The starting design is an antibody Fv modelled against a ricin B lectin domain-containing protein from Actinomycetes.

Target sequence: MPAPQASKGASTITGSGGKCLAAGPVTLYGGTALQLYDCDGSASQNWSVASDGSLRSRGECMDVRDAGTVNGSQVQLFSCNTTPAQHWTYTSRRELVNPQSGRCLDADRLEIWDCTGGTDQKWTLPSP

Starting design: VH: EVQLVESGGGLVQPGGSLRLSCAASGFSISDGSMSWVRQAPGKGLEWVATISGGGGSTYYLDSVKGRFTISRDSSKNTLYLQMNSLRAEDTAVYYCAPKGRSGFPYWGQGTLVTVSS VL: DIQMTQSPSSLSASVGDRVTITCKASQNIANLLAWYQQKPGKAPKTLIYLASKLATGVPSRFSGSGSGTDFTLTISSLQPEDFATYFCLQSLNPRTTFGQGTKVEIK

The two are predicted to dock like this:
């Protein structure tokens, strides 16, 4: 019997509403847009947590676009480059914090925003 | 298809003002950073200003700070550069371009600003 | 601000020559360095991005290398259409800066 559709949490980042973070279309900014979709087990929803603080999908890294530090800076997939825009800390409050900005990944628009403690800023990461 | 069309250039006297426009299509101008880059005749490329995505933080070349204002109108998908107190050294072709961590993947054709007595 | 220093400011070369242009950043910019080619009267054209990746349609005689502060553009066998001015650009953050350019002229 084939395994169920990839189990939630095995390789996914899940957020608001139990939805999965997914790689979307390539943008002119040289990166791939992120979206939050129903979990479907597709490769576009596969993530790993790297020891260097990066979050990776398809060999690319979660990246704050243009190394932005202000509220509303968009988050994307981008070629891995070890810069602070690609560093994330997962907190005991289930936040994904970008230490360079001090801001949290927010599901509403897939952006960094002041950490509010709200459900749009709570994430579940793949098991190590 | 990505398109960038600059306009608003022309001949102006020192101390005058111009507003440059950059109409964009094929992408949302508000999702990321946009920049103006200029090139004086026979000279190199010079970054002028950037407006970042999100909160719209602005950054300026020191020699234009206080005289130039970068802005955008998301409803018209258009980038602007308001240039006040123009000087002869501002004479250049002005390009608009989206700015990413890969640099400037697309450039407009530019609009010429000539500042001359 | 991050200063980008290009060397040389100009050079003369013959068709078939190997040409090397360098760019040095005043601080670490990782691989966030692009190279542009510009011919008189034209907008710049991307050659290399992310220090070493060839832009679409750019001939394989162009290559880029380096990371951190020291970067190199190499043209392995110069062709007549390669006589142009070349610029490096750092794109680390919203304040971006160009090198002053290198003019490659026919000998």
């Amino acid at each position: 019997m084939p395994a169920p559709q990839a189990s939630k949490g095995a390789s996914t980042i899940t957020g608001s509403g139990g939805k999965c973070l997914a790689a979307g279309p390539v943008t002119l900014y040289g990166g791939t847009a992120l979206q939050l979709y129903d979990c479907d087990g597709s490769a576009s929803q596969n993530w790993s947590v790297a020891s260097d603080g990066s979050l990776r999908s398809r060999g690319e890294c979660m990246d704050v676009r243009d190394a932005g530090t202000v509220n509303g800076s968009q988050v994307q997939l981008f070629s891995c480059n070890t810069t602070p825009a690609q560093h994330w800390t997962y907190t005991s409050r289930r936040e994904l914090v970008n230490p360079q900005s001090g801001r949290c990944l927010d599901a509403d628009r897939l952006e960094i925003w002041d950490c509010t403690g709200g459900t749009d800023q709570k994430w579940t990461l793949p098991s190590p | 298809e990505v398109q960038l069309v600059e306009s608003g250039g022309g001949l102006v006297q020192p101390g005058g003002s111009l507003r440059l426009s950059c109409a964009a299509s094929g992408f949302s101008i508000s999702d990321g950073s946009m920049s103006w880059v200029r090139q004086a005749p026979g000279k190199g490329l010079e970054w002028v200003a950037t407006i970042s995505g999100g909160g719209g933080s602005t950054y300026y070349l020191d020699s234009v700070k206080g005289r130039f204002t970068i802005s955008r109108d998301s409803s018209k998908n258009t980038l602007y550069l308001q240039m006040n107190s123009l000087r002869a050294e501002d004479t250049a072709v002005y390009y608009c371009a989206p700015k990413g961590r890969s640099g400037f993947p697309y450039w407009g054709q530019g609009t010429l600003v000539t500042v001359s007595s | 601000d991050i200063q980008m220093t290009q060397s040389p400011s100009s050079l003369s070369a013959s068709v078939g020559d190997r040409v090397t242009i360098t760019c040095k950043a005043s601080q670490n910019i990782a691989n966030l360095l692009a190279w542009y080619q510009q011919k008189p009267g034209k907008a710049p054209k991307t050659l290399i991005y992310l220090a070493s990746k060839l832009a679409t349609g750019v001939p394989s005689r162009f290559s880029g290398s380096g990371s951190g502060t020291d970067f190199t553009l190499t043209i392995s066998s110069l062709q007549p259409e390669d006589f142009a001015t070349y610029f490096c650009l750092q794109s680390l953050n919203p304040r971006t800066t160009f090198g002053q350019g290198t003019k490659v002229e026919i000998k």

Numbering is sequential along each chain. Every structure and outcome here comes from computation, with no affinity measured.

The heavy chain makes most of the contacts. Its Phe27, Pro98 and Tyr106 gather around target Leu28, while the backbones of its Ser28 and Gly32 hydrogen-bond to target Tyr29. Heavy-chain Ser33, Lys99 and Arg101 converge on target Asp66, and light-chain Leu50 rests against target Phe78.

## Round 1: heavy-chain G54S/P98Y

Gly54 grazes target Gly72, and Pro98 lies against target Leu28 and Tyr29. What happens when both grow?

The pair scores far below the starting design, with no reliable binding pose. Tyrosine may be too bulky for the proline's place, though either mutation could be responsible.

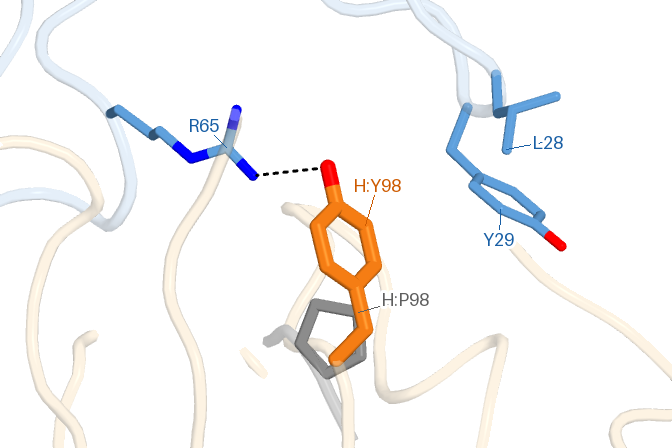
Heavy-chain P98Y beside target Leu28, Tyr29 and Arg65, with the old side chain gray, the new one orange and target residues blue. Each close-up shows one of several predicted models, with close polar atoms joined by dashes; the text follows the consensus of the predictions, so the two can differ.

## Round 2: heavy-chain G100S

Gly100, in CDR-H3, only brushes target Tyr29 and Asp66. How does a serine fare here?

Predicted affinity rises, making this the current lead. Ser100 settles against Tyr29, probably filling a small gap. Heavy-chain Arg101 trades its salt bridge with target Asp63 for packing against target Ala67 and Thr83, and light-chain Asn31 gains a hydrogen bond to target Ser79.

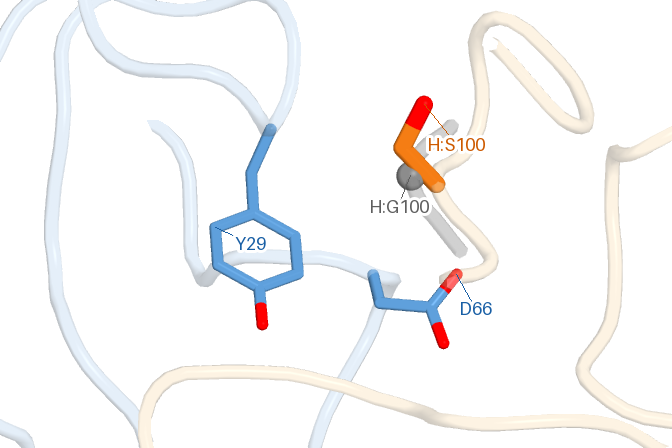
Heavy-chain G100S with target Tyr29 and Asp66.

## Round 3: heavy-chain S57I/S100I

Ser57 skims target Val70, while Ser100 sits against target Tyr29. Would isoleucine suit these hydrophobic neighbors?

The mutant scores far below the current lead and cannot be placed confidently. A branched side chain might overfill the space beside Tyr29, but the two mutations are not tested separately.

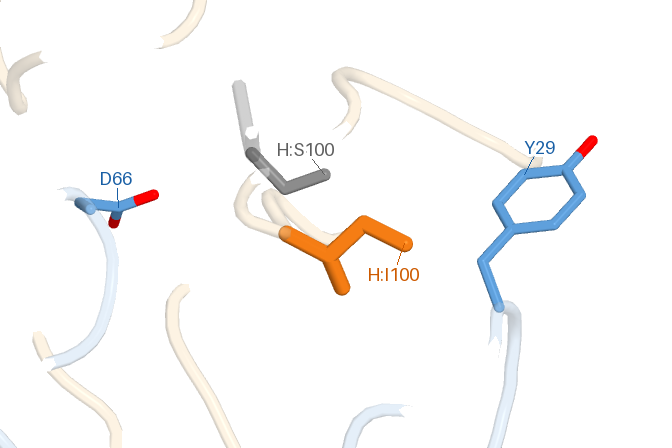
Heavy-chain S100I with target Tyr29 and Asp66.

## Round 4: heavy-chain D31G/S102N

Asp31 leans on target Tyr29 and hydrogen-bonds through its backbone to target Arg65. Ser102 lightly touches target Gly30 and Phe78. What follows from shrinking one and enlarging the other?

Predicted affinity falls steeply, and the pose becomes uncertain. Glycine may loosen CDR-H1, or asparagine may crowd CDR-H3.

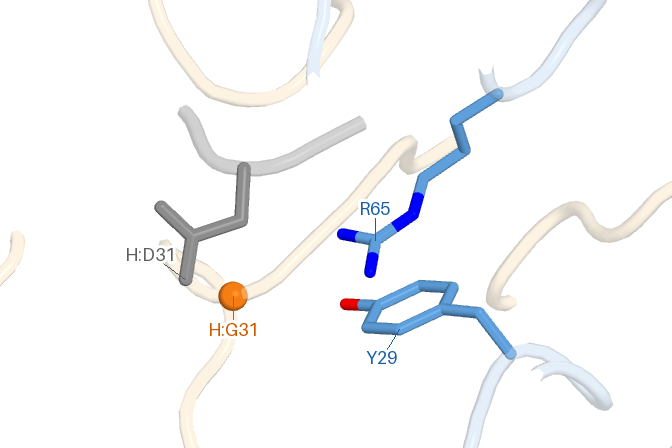
Heavy-chain D31G with target Tyr29 and Arg65.

## Round 5: heavy-chain S33I

Ser33 hydrogen-bonds to target Asp66. Can nonpolar packing take that bond's place?

This mutation is expected to reduce affinity. Ile33 and light-chain Pro94 now press against Asp66, while the contacts that heavy-chain Arg101 and light-chain Asn31 gained in round 2 disappear and the salt bridge to target Asp63 returns. Replacing a hydroxyl with hydrocarbon beside a carboxylate is a likely cost.

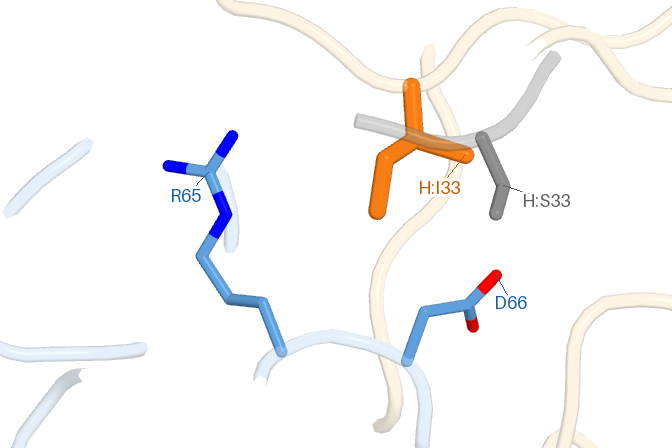
Heavy-chain S33I with target Arg65 and Asp66.

## Round 6: light-chain L92H

Leu92, in CDR-L3, makes glancing contact with target Thr83. Does a polar ring change anything?

The design scores about level with the current lead, which stays. His92 touches Thr83 just as lightly, suggesting that this position contributes little.

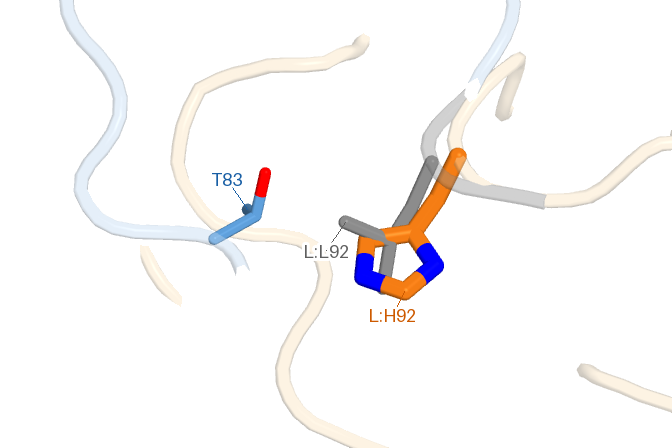
Light-chain L92H with target Thr83.

## Round 7: heavy-chain R101V

Arg101 lies against target Asp66, Ala67, Phe78 and Thr83, hydrogen-bonding to the last. How does a compact valine compare?

It scores far below the current lead, and no dependable pose emerges. Valine probably lacks both the reach to span these residues and the polar tip to bond with Thr83.

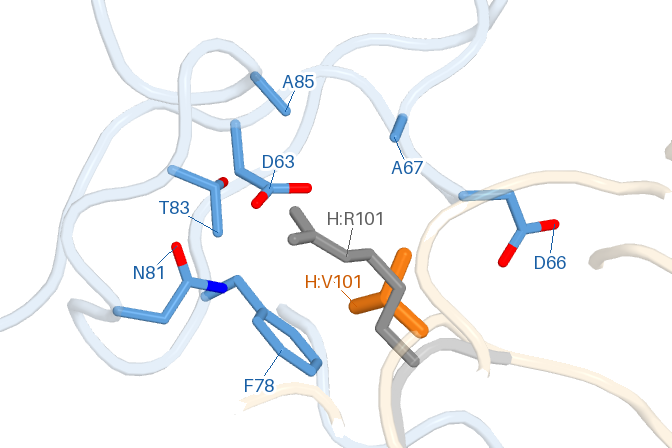
Heavy-chain R101V with target Asp63, Asp66, Ala67, Phe78, Asn81, Thr83 and Ala85.

## Round 8: heavy-chain G56D and light-chain L32Y

Heavy-chain Gly56 is just within reach of target Val70, as light-chain Leu32 is of target Phe78 and Asn81. What do larger residues bring to these loose contacts?

Together they are expected to reduce affinity sharply, leaving the binding mode unresolved. The aspartate could strain CDR-H2, or the tyrosine could collide with the target.

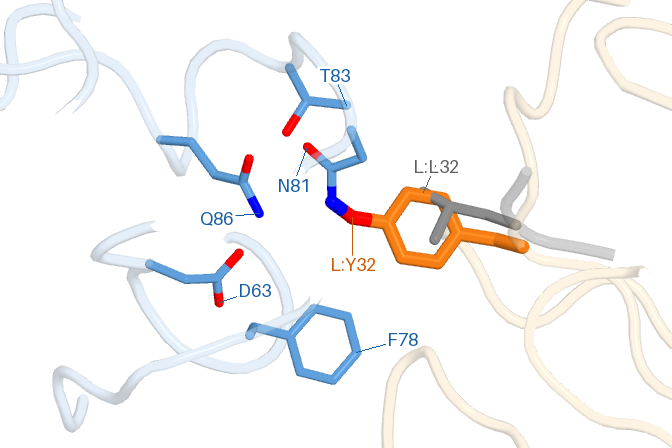
Light-chain L32Y with target Asp63, Phe78, Asn81, Thr83 and Gln86.

## Round 9: heavy-chain F27L/G32E

Phe27 covers target Leu28, and the backbone of Gly32 bonds to target Tyr29. How does CDR-H1 respond to a smaller hydrophobe and an added acid?

Predicted affinity drops heavily, with no convincing pose. Both mutations could disturb the fit around Leu28 and Tyr29, and this round cannot divide the blame.

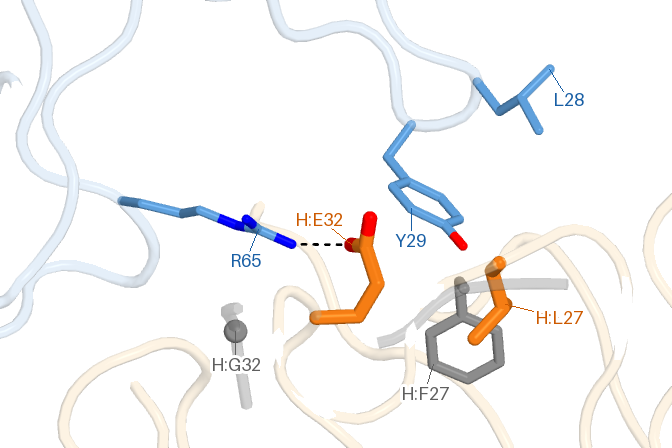
Heavy-chain F27L/G32E with target Leu28, Tyr29 and Arg65.

## Round 10: heavy-chain F27V and light-chain A30N

Heavy-chain Phe27 contacts target Leu28, while light-chain Ala30 grazes target Asn81. Where do valine and asparagine take the design?

They score far below the current lead, without a trustworthy pose. Two poor results involving Phe27 suggest that its ring matters, although a second mutation clouds each.

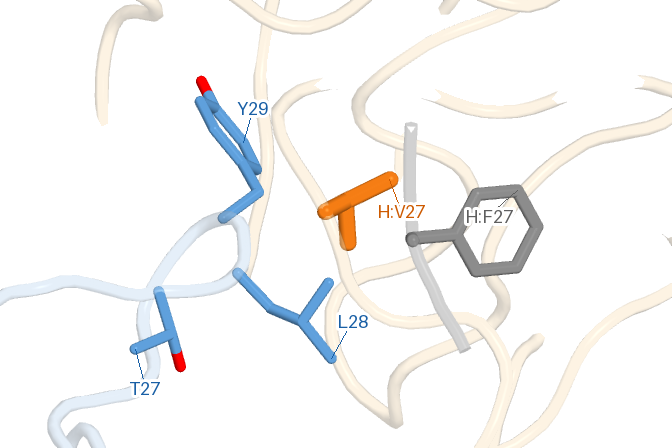
Heavy-chain F27V with target Thr27, Leu28 and Tyr29.

## Round 11: heavy-chain G32R

Gly32 engages target Tyr29 through its backbone alone. What does a long, positive side chain add?

Predicted affinity falls. Arg32 reaches target Leu28 but brings its charge near target Arg65. Heavy-chain Pro105 meets Tyr29, yet positions 28 and 32 of that chain lose their backbone bonds to it, and its Phe27 and Pro98 leave Leu28. Crowding is a plausible cause, perhaps compounded by repulsion.

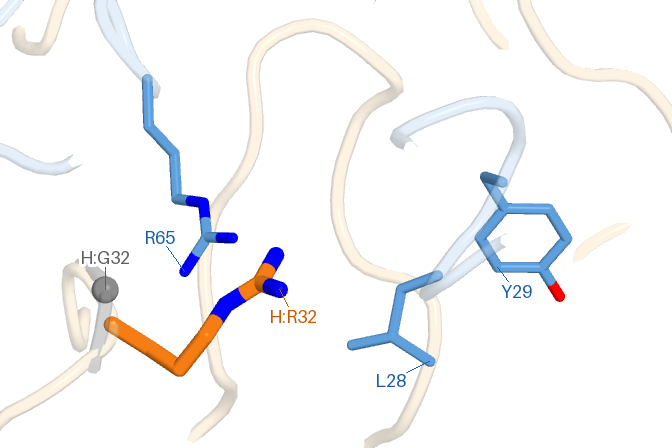
Heavy-chain G32R with target Leu28, Tyr29 and Arg65.

## Round 12: heavy-chain G32E

The same glycine, bonded to target Tyr29, now becomes glutamate with no accompanying mutation. Does the opposite charge behave differently?

This too scores below the current lead. Glu32 hardly reaches target Arg65. Heavy-chain Ser102 and Pro105 gain contacts with Tyr29, but the same two backbone bonds vanish, as does the contact between heavy-chain Pro98 and target Leu28. Since both charges lose ground, size or backbone shape probably matters more. The setback is milder than in round 9, hinting that F27L contributed there.

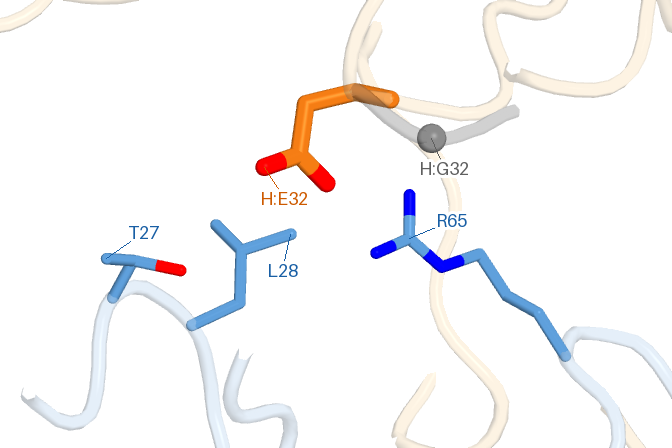
Heavy-chain G32E with target Thr27, Leu28 and Arg65, the old binder laid onto the new pose.

## Round 13: heavy-chain S28T/G54Q

Ser28 makes a backbone hydrogen bond to target Tyr29, and Gly54 skirts target Asn71, Gly72 and Ser73. What comes of enlarging both?

The pair is expected to enhance affinity and joins G100S in the current lead. Thr28 keeps the backbone bond, and Gln54 nestles against Gly72. That added contact may help, though neither mutation is isolated. Packing is also lost between heavy-chain Lys99, Arg101 and Tyr106 and target Asp66, Ala67 and Leu28, respectively.

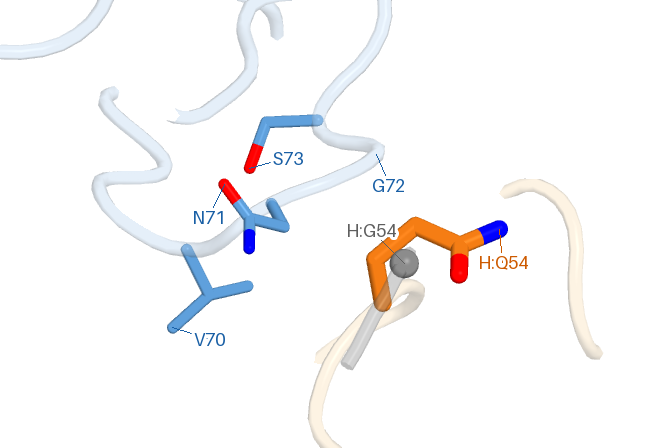
Heavy-chain G54Q with target Val70, Asn71, Gly72 and Ser73.

## Round 14: heavy-chain R101I

Arg101 now spans target Asp66, Phe78 and Thr83, bonding to Asp66 through its backbone and also to Thr83. Can isoleucine do this job?

Predicted affinity plunges, and the complex has no well-defined pose. As with valine, a branched hydrocarbon seems unable to replace arginine's length and polar end.

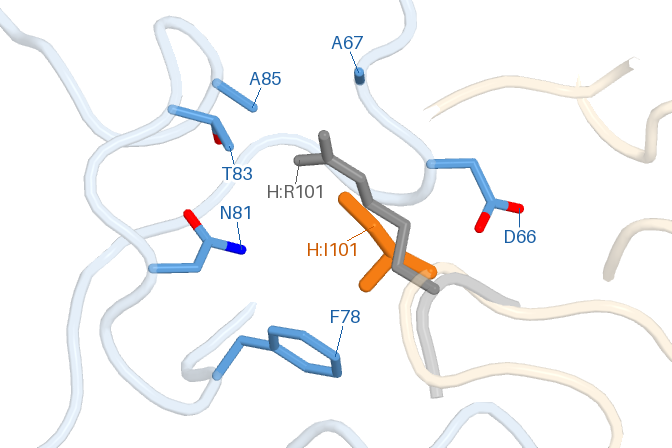
Heavy-chain R101I with target Asp66, Ala67, Phe78, Asn81, Thr83 and Ala85.

## Round 15: heavy-chain S57P/K99S

Ser57 has no consistent target contact, whereas Lys99 forms a salt bridge with target Asp66. What is the effect of proline and serine here?

The mutant scores far above the current lead and replaces it. Pro57 stays clear of the target, and Ser99 only brushes target Tyr29 and Asp66, so their own contacts do not explain the gain.

Elsewhere, heavy-chain Ser102 bonds to the Tyr29 backbone and meets target Phe78, and light-chain Lys53 forms a salt bridge with target Glu60. Heavy-chain Ser33 loses its bond to Asp66, and heavy-chain Gln54 and light-chain Leu50 part from target Gly72 and Ser79, respectively. The smaller Ser99 may let CDR-H3 reseat, or proline may stiffen CDR-H2.

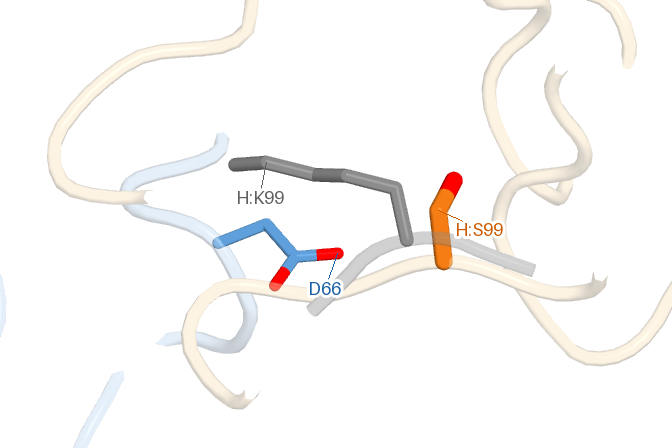
Heavy-chain K99S with target Asp66.

## What the predictions favor

The best design carries heavy-chain S28T/G54Q/S57P/K99S/G100S. It scores far above the start, with a confidently predicted interface.

Final design: VH: EVQLVESGGGLVQPGGSLRLSCAASGFTISDGSMSWVRQAPGKGLEWVATISGQGGPTYYLDSVKGRFTISRDSSKNTLYLQMNSLRAEDTAVYYCAPSSRSGFPYWGQGTLVTVSS VL: DIQMTQSPSSLSASVGDRVTITCKASQNIANLLAWYQQKPGKAPKTLIYLASKLATGVPSRFSGSGSGTDFTLTISSLQPEDFATYFCLQSLNPRTTFGQGTKVEIK

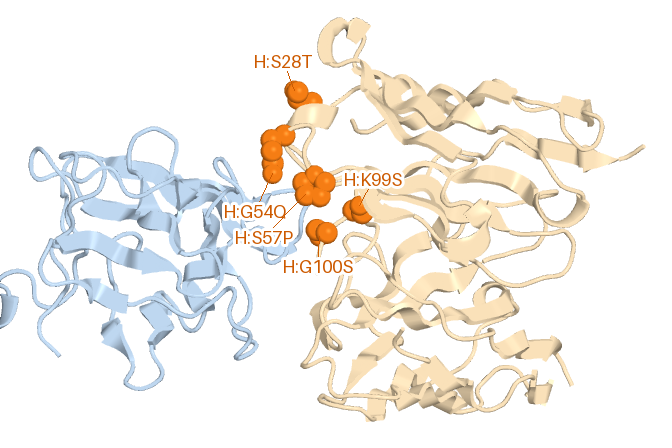
The final complex, with the target pale blue, the binder pale orange and side chains that differ from the start as orange spheres.

Around target Leu28 and Tyr29, the predictions favor a close fit. Heavy-chain Phe27, Pro98 and Pro105 supply nonpolar rings for Leu28. Heavy-chain Gly32 bonds to Tyr29 through its backbone, while the small, polar Ser100 and Ser102 bond to Tyr29's own backbone.

Across target Asp66, Phe78 and Thr83, they favor the long, polar-tipped heavy-chain Arg101, with the backbone of heavy-chain Asp31 holding target Arg65 nearby. The light chain adds Leu32 and Leu50 against Phe78, Ala30 against target Asn81, Asn31 bonded to target Ser79, and Lys53 paired with target Glu60, though none is tested alone.

In the heavy chain, the predictions argue against long charged side chains at 32, isoleucine at 33 and branched hydrophobes at 101, and less certainly against shrinking Phe27. The salt bridge from position 99 to target Asp66 appears dispensable, so the fit of whole loops seems to count for more than that one charge pair.